A tyrosine on a helix of the target, a bacterial glyoxalase, marked one side of the site addressed by this nanobody. It lay near a phenylalanine, while neighbouring strands presented methionines, threonines and a glutamate. All structures and binding effects described here were computed estimates that would need experimental confirmation.

Target sequence: MEKLNQVMLYVDDVEKAKAFWTETLEFVVVSETPLAEDYVAVEVSPTKDAETSLTIMAKEFIEKYSPEVNLGTPSLMFKEKNFDALYSKLNDLGLTGHDIVEMNGQRVFNFQDGQGNYFAVSD

Starting nanobody: QVQLVESGGGLVQSGDSLRLSCTASGRTFSILVTGWYRQAPGKRRELVADILFGFLTIYADSVKGRFTISRDNTKDTVYLQMNSLKPEDTAVYYCNAWLKSDQQRYWGKGTQVTVSS

Here is the predicted structure of the unmutated complex.
Amino acid sequence: MEKLNQVMLYVDDVEKAKAFWTETLEFVVVSETPLAEDYVAVEVSPTKDAETSLTIMAKEFIEKYSPEVNLGTPSLMFKEKNFDALYSKLNDLGLTGHDIVEMNGQRVFNFQDGQGNYFAVSD
Amino acid sequence: QVQLVESGGGLVQSGDSLRLSCTASGRTFSILVTGWYRQAPGKRRELVADILFGFLTIYADSVKGRFTISRDNTKDTVYLQMNSLKPEDTAVYYCNAWLKSDQQRYWGKGTQVTVSS
């Protein structure tokens, strides 16, 4: 194995997730893939050439076609150069849970996507 | 761009098995989704089975447990093993592929499967 290629993120509302990751977090859309019954998988990443992307799919689609798949949100931590600016942005939107904490020489905060999925950021 | 060529169709009796093959040529490394749809006369083309993102397999309810999709990446070939065939499975079976690079779906020309009672 050479790299982590993509992480699957299962959500209730794909269009809402797409808007959050691209508009709020300024990720780019890498691809949009039509699936059966007009479902769409949306691949996003911080930049076009990022090594790892998120592939966003509807929970409903997975429940219907592959119900054995774990729908739980993966525990992901992102790195952010503009850490304080990002915290302020998400905090102003009511999407942060706790104040910034320090862990192992890094600053960390958690945020949510507005539909019950939680993630972490470090500096 | 890819070209998709299906083979393995035919006339069989109820309860028989068939194996369909679809070989891709061209920019095959860009395929994100590949699999099989079918279309009976007077009906819409419907999903049979797909492989998503190289690993996630999905099946239509009507074929679950009877059909198995698989892929041989060394031959750029996707297979559909069809067991316990029923007359309701009679259709033209189409291979498809969605390519990331083109943002476009490609279809084979189809192979006829006819299941007599």
């Amino acid at each position: 194995m050479e790299k982590l290629n993509q992480v699957m993120l299962y959500v209730d509302d794909v269009e809402k997730a797409k808007a959050f990751w691209t508009e709020t977090l300024e990720f780019v859309v890498v691809s949009e893939t039509p699936l059966a019954e007009d479902y769409v998988a949306v691949e996003v990443s911080p930049t076009k050439d990022a090594e790892t992307s998120l592939t966003i799919m509807a929970k409903e689609f997975i429940e219907k076609y592959s119900p054995e798949v774990n729908l739980g949100t993966p525990s992901l931590m992102f790195k952010e150069k503009n850490f304080d600016a990002l915290y302020s942005k998400l905090n102003d939107l009511g999407l942060t849970g706790h104040d910034i904490v320090e862990m192992n020489g890094q600053r960390v905060f958690n945020f949510q996507d507005g539909q019950g999925n939680y993630f972490a950021v470090s500096d | 761009q890819v070209q998709l060529v299906e083979s393995g169709g035919g006339l069989v009796q109820s309860g028989d098995s068939l194996r369909l093959s679809c070989t891709a040529s061209g920019r095959t490394f860009s395929i994100l989704v590949t699999g099989w749809y079918r279309q009976a006369p007077g009906k819409r083309r419907e999903l049979v089975a797909d492989i998503l993102f190289g690993f996630l397999t999905i099946y239509a309810d009507s074929v679950k447990g009877r059909f198995t999709i698989s892929r041989d990446n060394t031959k750029d070939t996707v297979y559909l093993q069809m067991n316990s065939l029923k007359p309701e499975d009679t259709a033209v079976y189409y291979c498809n592929a969605w390519l990331k690079s083109d943002q476009q779906r490609y279809w084979g020309k189809g192979t006829q499967v006819t299941v007599s009672s």

Residues were numbered sequentially along each chain, not by an antibody scheme. Every swap was made in the binder, and each candidate was built from and compared with the current lead, initially the starting nanobody.

The first candidate combined F53T and W98F. In CDR2, F53 had rested against the target's M8, A41, T55 and M57, and in CDR3, W98 had covered its T33 and P34. The variant showed greatly reduced predicted binding. No reliable pose emerged, perhaps because two large contact residues had shrunk at once.

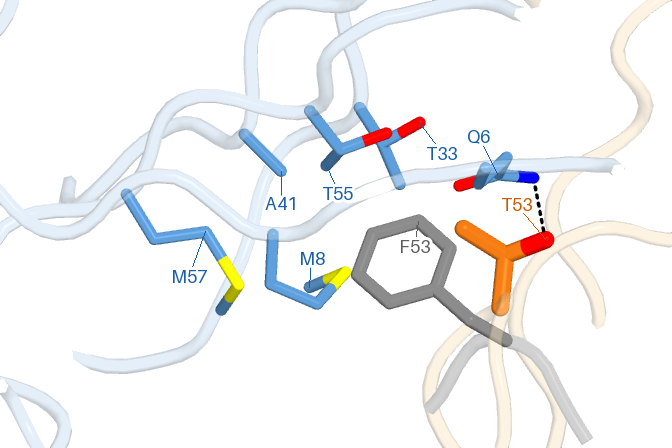
F53T beside target residues M8, A41, T55 and M57, with the old side chain in gray, the new one in orange and the target's residues in blue. These views use one predicted model apiece and draw its polar contacts as dashes; the text follows the consensus of the predictions, so the two can differ.

T57L and Q103R came next. T57 had made a backbone hydrogen bond to the target's S66, while Q103 in CDR3 had only grazed its S31 and E32. For predicted binding, the pair was beneficial and became the current lead. L57 kept the bond, and the binder's Y59 gained a backbone-to-backbone hydrogen bond with the target's Y65. That may have helped, whereas R103 sat near the like-charged target residue K48; neither swap could be credited alone.

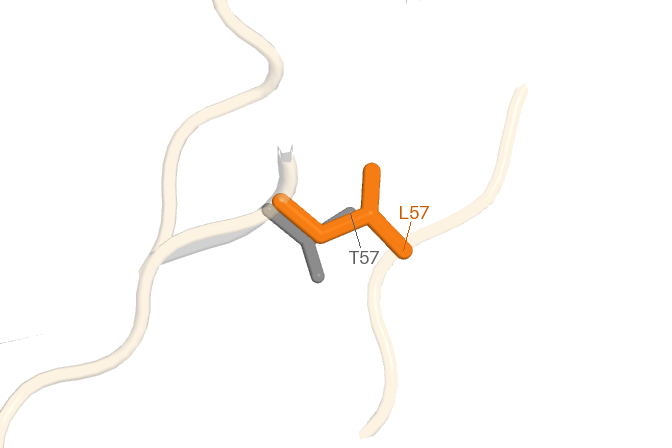
T57L, with no target residue close enough to be drawn.

L57K and W98Q altered the residue bonded to the target's S66 and the ring over its T33 and P34. The variant's affinity was estimated to be far lower than that of the current lead. It could not be placed with confidence. Glutamine would cover a proline poorly, although the new lysine may also have contributed.

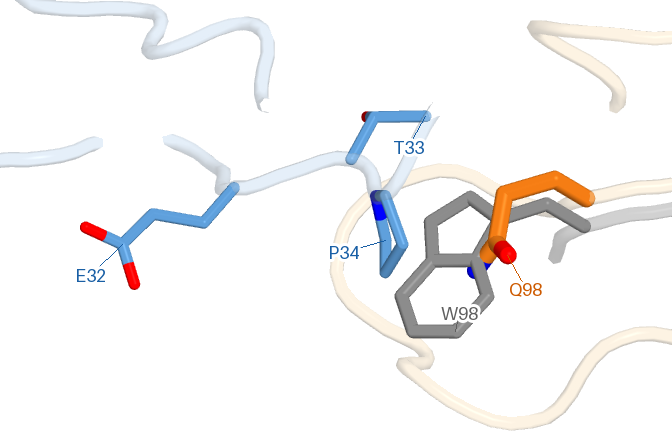
W98Q with target residues E32, T33 and P34.

I58K replaced a CDR2 isoleucine that lay against the target's F61 and Y65. Following this swap, the binder was expected to bind much less tightly. No dependable pose was found, plausibly because a charged group was costly to bury against two aromatic rings.

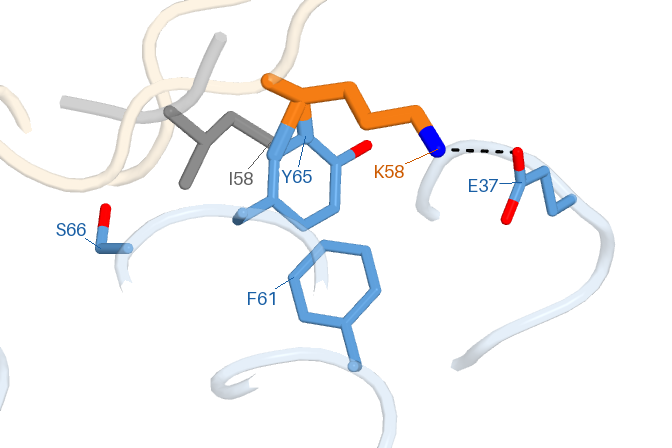
I58K with target residues F61, Y65 and S66.

F53W enlarged the ring that, in the current lead, touched the target's M8, T33, A41, T55 and M57. The swap seemed unfavorable to predicted binding. W53 reached the target's Q6 but left T33, and the binder's L52 lost contact with target F61. The larger ring probably displaced the surrounding loop.

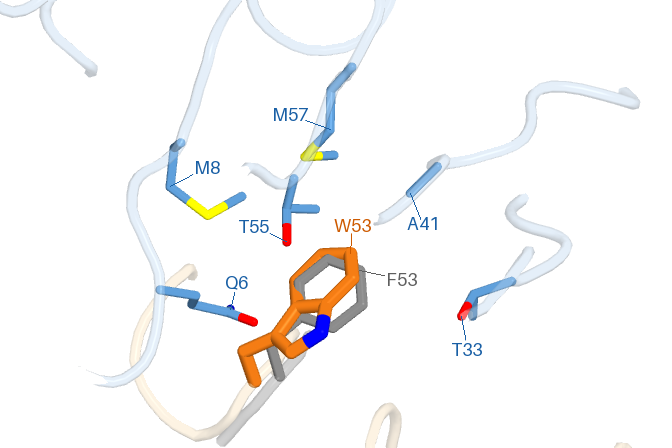
F53W among target residues Q6, M8, T33, A41, T55 and M57.

L52T was paired with Y59F, both in CDR2. L52 had nestled against the target's L35 and F61, and Y59 had bonded through its backbone to Y65. With these swaps, the binder appeared in the model to bind far less tightly. Its pose was uncertain. Phenylalanine could in principle keep a backbone bond, so the smaller, more polar threonine was the likelier cause.

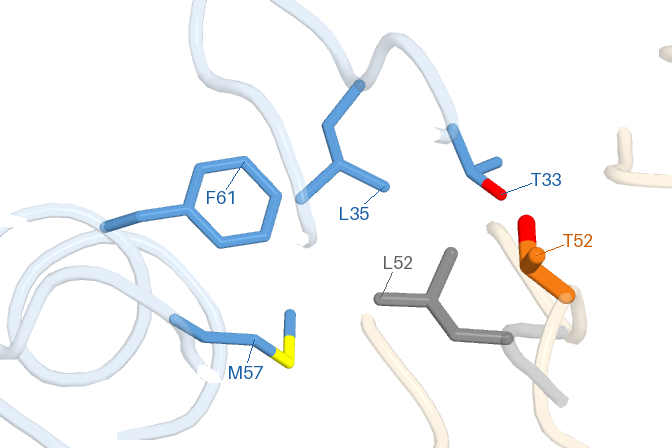
L52T with target residues T33, L35, M57 and F61.

Another candidate carried L52W and R105F, changing the leucine beside target L35 and F61 and a CDR3 arginine that hydrogen-bonded to the backbone of target P34. It showed sharply reduced predicted binding. No convincing pose resulted. Tryptophan may have crowded the interface, and a phenylalanine side chain could not donate the arginine's bond.

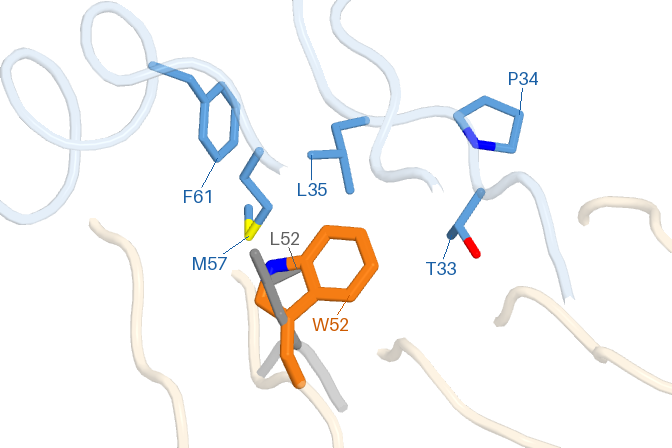
L52W, laid onto the earlier design's pose, with target residues L35, M57 and F61.

L52Y changed only the leucine lying against the target's L35 and F61. As far as computed binding went, it was strongly detrimental. Y52 retained both contacts, added the target's M57 and hydrogen-bonded to the backbone of its A36, but the bond between binder Y59 and target Y65 disappeared. Accommodating the ring apparently shifted CDR2, so extra local contacts did not mean a better overall fit.

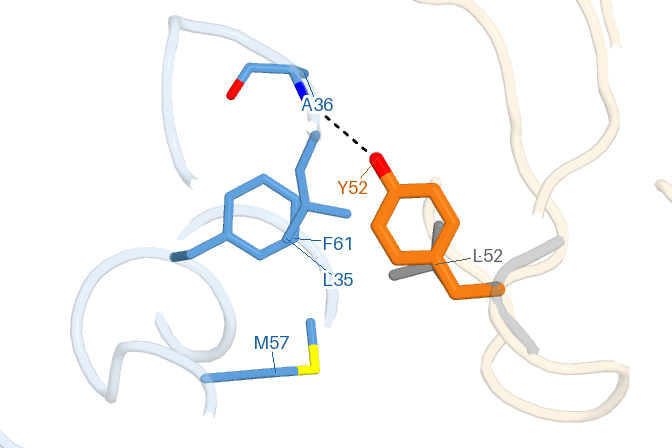
L52Y with target residues L35, A36, M57 and F61.

L32T and W98L were introduced together. L32 in CDR1 had brushed the target's S31 and T33, while W98 had covered T33 and P34. Affinity was estimated to be lower than that of the current lead. T32 made no lasting contact, and L98 kept the tryptophan's partners, presumably with less surface. Either change could have been responsible.

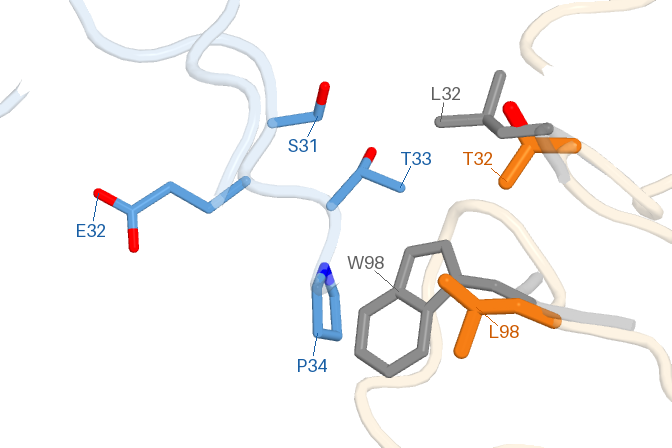
W98L and L32T with target residues S31, E32, T33 and P34.

F29S and I58V followed. F29 in CDR1 had made no persistent contact with the target, whereas I58 had met its F61 and Y65. After these swaps the binder was expected to bind more tightly, and it became the current lead. S29 remained unengaged and V58 kept both aromatic partners. The contacts did not explain the gain, but valine was evidently tolerated where lysine had not been.

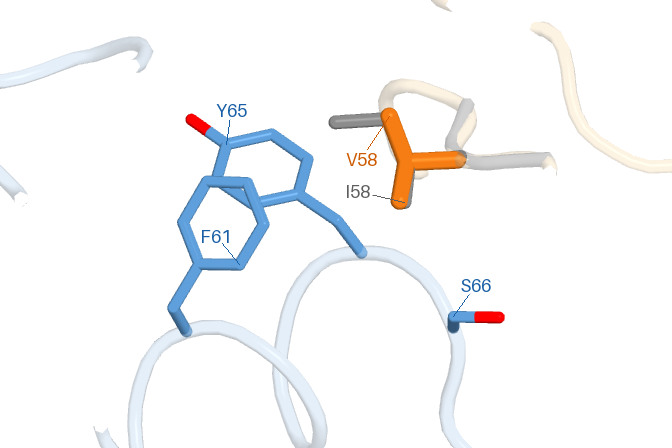
I58V with target residues F61, Y65 and S66.

F53S and R105Q replaced the ring against target M8, A41, T55 and M57 and the arginine bonded to target P34. Together they seemed highly unfavorable to predicted binding. The model settled on no trustworthy pose. Serine would leave most of the ring's space empty, and glutamine might fall short of the proline's backbone.

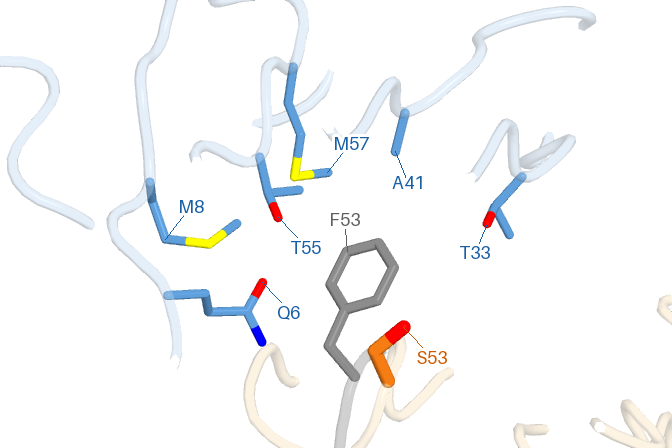
F53S, laid onto the earlier design's pose, with target residues M8, A41, T55 and M57.

L32N altered the leucine that skimmed the target's S31 and T33. With it, the binder appeared in the model to bind more tightly, and the swap was carried into the current lead. N32 hydrogen-bonded to T33, although the binder's F53 lost contact with target M57. The amide probably had a reach and geometry suited to this polar edge, which the shorter threonine had not engaged.

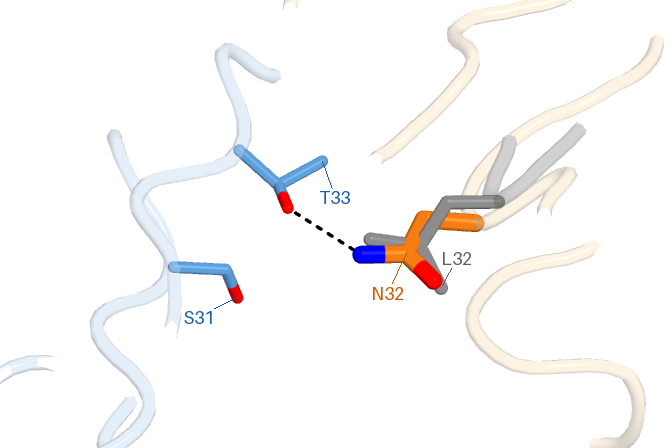
L32N with target residues S31 and T33.

Y59W and R105K changed two residues that bonded to the target's backbone, at Y65 and P34 respectively. The variant showed reduced predicted binding. W59 preserved its bond and the binder's F53 regained target M57, but K105 made no stable contact. The loss of arginine's bond was the more evident explanation, suggesting that positive charge alone was insufficient.

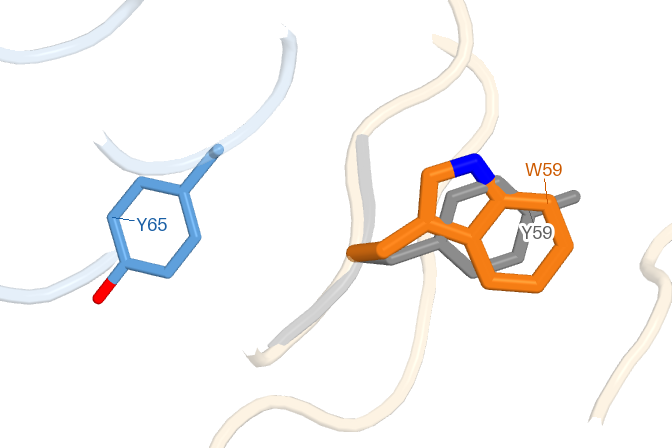
Y59W beside target residue Y65.

W98H was combined with K100I in CDR3. W98 had covered the target's T33 and P34, while K100 had touched its S31 and formed a salt bridge with E43. For computed binding, the pair was severely detrimental. H98 kept its partners and the binder's F53 regained target M57, but I100 held no consistent contact. Losing the salt bridge probably mattered, though the smaller ring may have added to the cost.

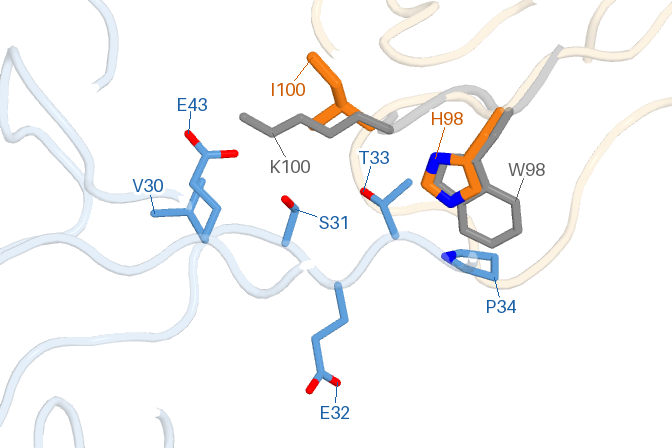
W98H and K100I with target residues S31, T33, P34 and E43.

F55L replaced a CDR2 ring that leaned on the target's M8. The variant's affinity was estimated to be below that of the current lead. L55 no longer engaged the target steadily, and the binder's V58 lost target F61. Leucine apparently lacked the reach or flat face needed to meet the methionine.

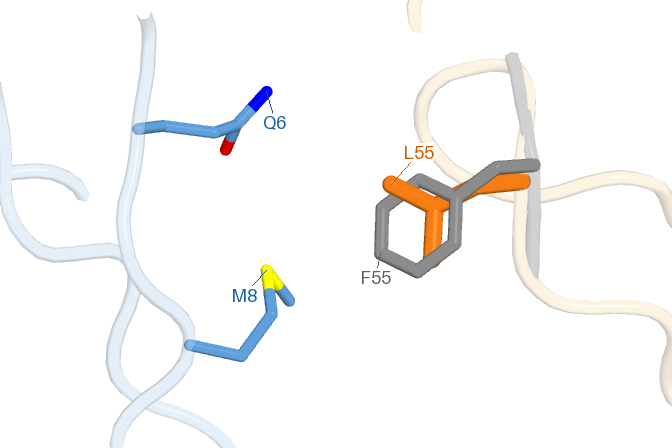
F55L with target residues Q6 and M8.

F53Y and L56V changed the ring against target M8, A41 and T55 and the CDR2 leucine against target M57. Following these swaps, the binder was expected to bind much less tightly. Y53 hydrogen-bonded to the target's T33 and reached Q6 and M57 but left M8, while V56 only skirted target M8, Y10 and I62. The binder's V33 and L52 gained target T33 and M57 respectively, but V58 lost target F61. The hydroxyl, the shorter valine or both seemed to have unsettled the loop.

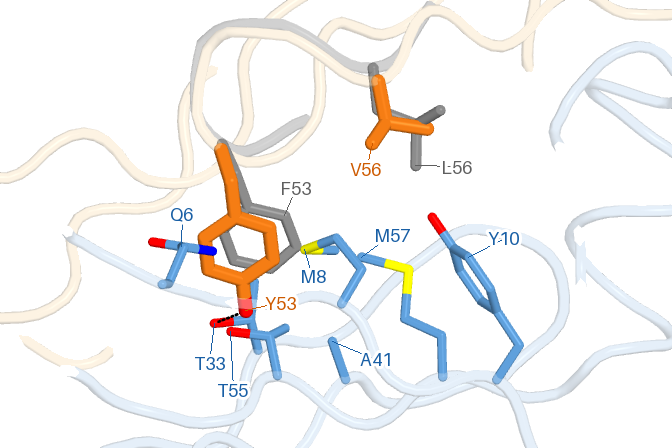
F53Y and L56V with target residues Q6, M8, Y10, T33, A41, T55 and M57.

The best design overall carried F29S, L32N, T57L, I58V and Q103R. Its predicted binding was far better than that of the starting nanobody, and its interface was modelled with confidence.

Final nanobody: QVQLVESGGGLVQSGDSLRLSCTASGRTSSINVTGWYRQAPGKRRELVADILFGFLLVYADSVKGRFTISRDNTKDTVYLQMNSLKPEDTAVYYCNAWLKSDRQRYWGKGTQVTVSS

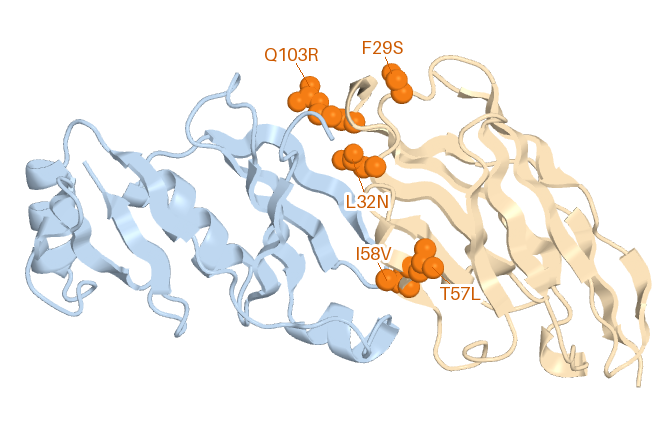
The whole final complex, with the target in pale blue, the binder in pale orange and side chains that differ from the start as orange spheres.

The predictions favored a closely fitted, hydrophobic CDR2: leucine at 52 against target L35 and F61, phenylalanine at 53 against M8, A41 and T55, phenylalanine at 55 against M8, and a branched aliphatic residue at 58 against F61 and Y65. Binder L56 met target M57, and positions 57 and 59 supplied backbone bonds to S66 and Y65. The framework's L47 and K64 also touched target Y65, but were never varied.

Beyond CDR2, the predictions favored asparagine at 32 for target T33, tryptophan at 98 over T33 and P34, lysine at 100 opposite E43, and arginine at 105 for the backbone of P34, although the last three were only changed alongside other swaps. They argued most directly against a lysine at 58, larger rings at 52 or 53, and loss of the ring at 55. Shrinking 52, 53 or 98 also accompanied weaker predicted binding, and new contacts offered little when the established CDR2 contacts were lost in exchange.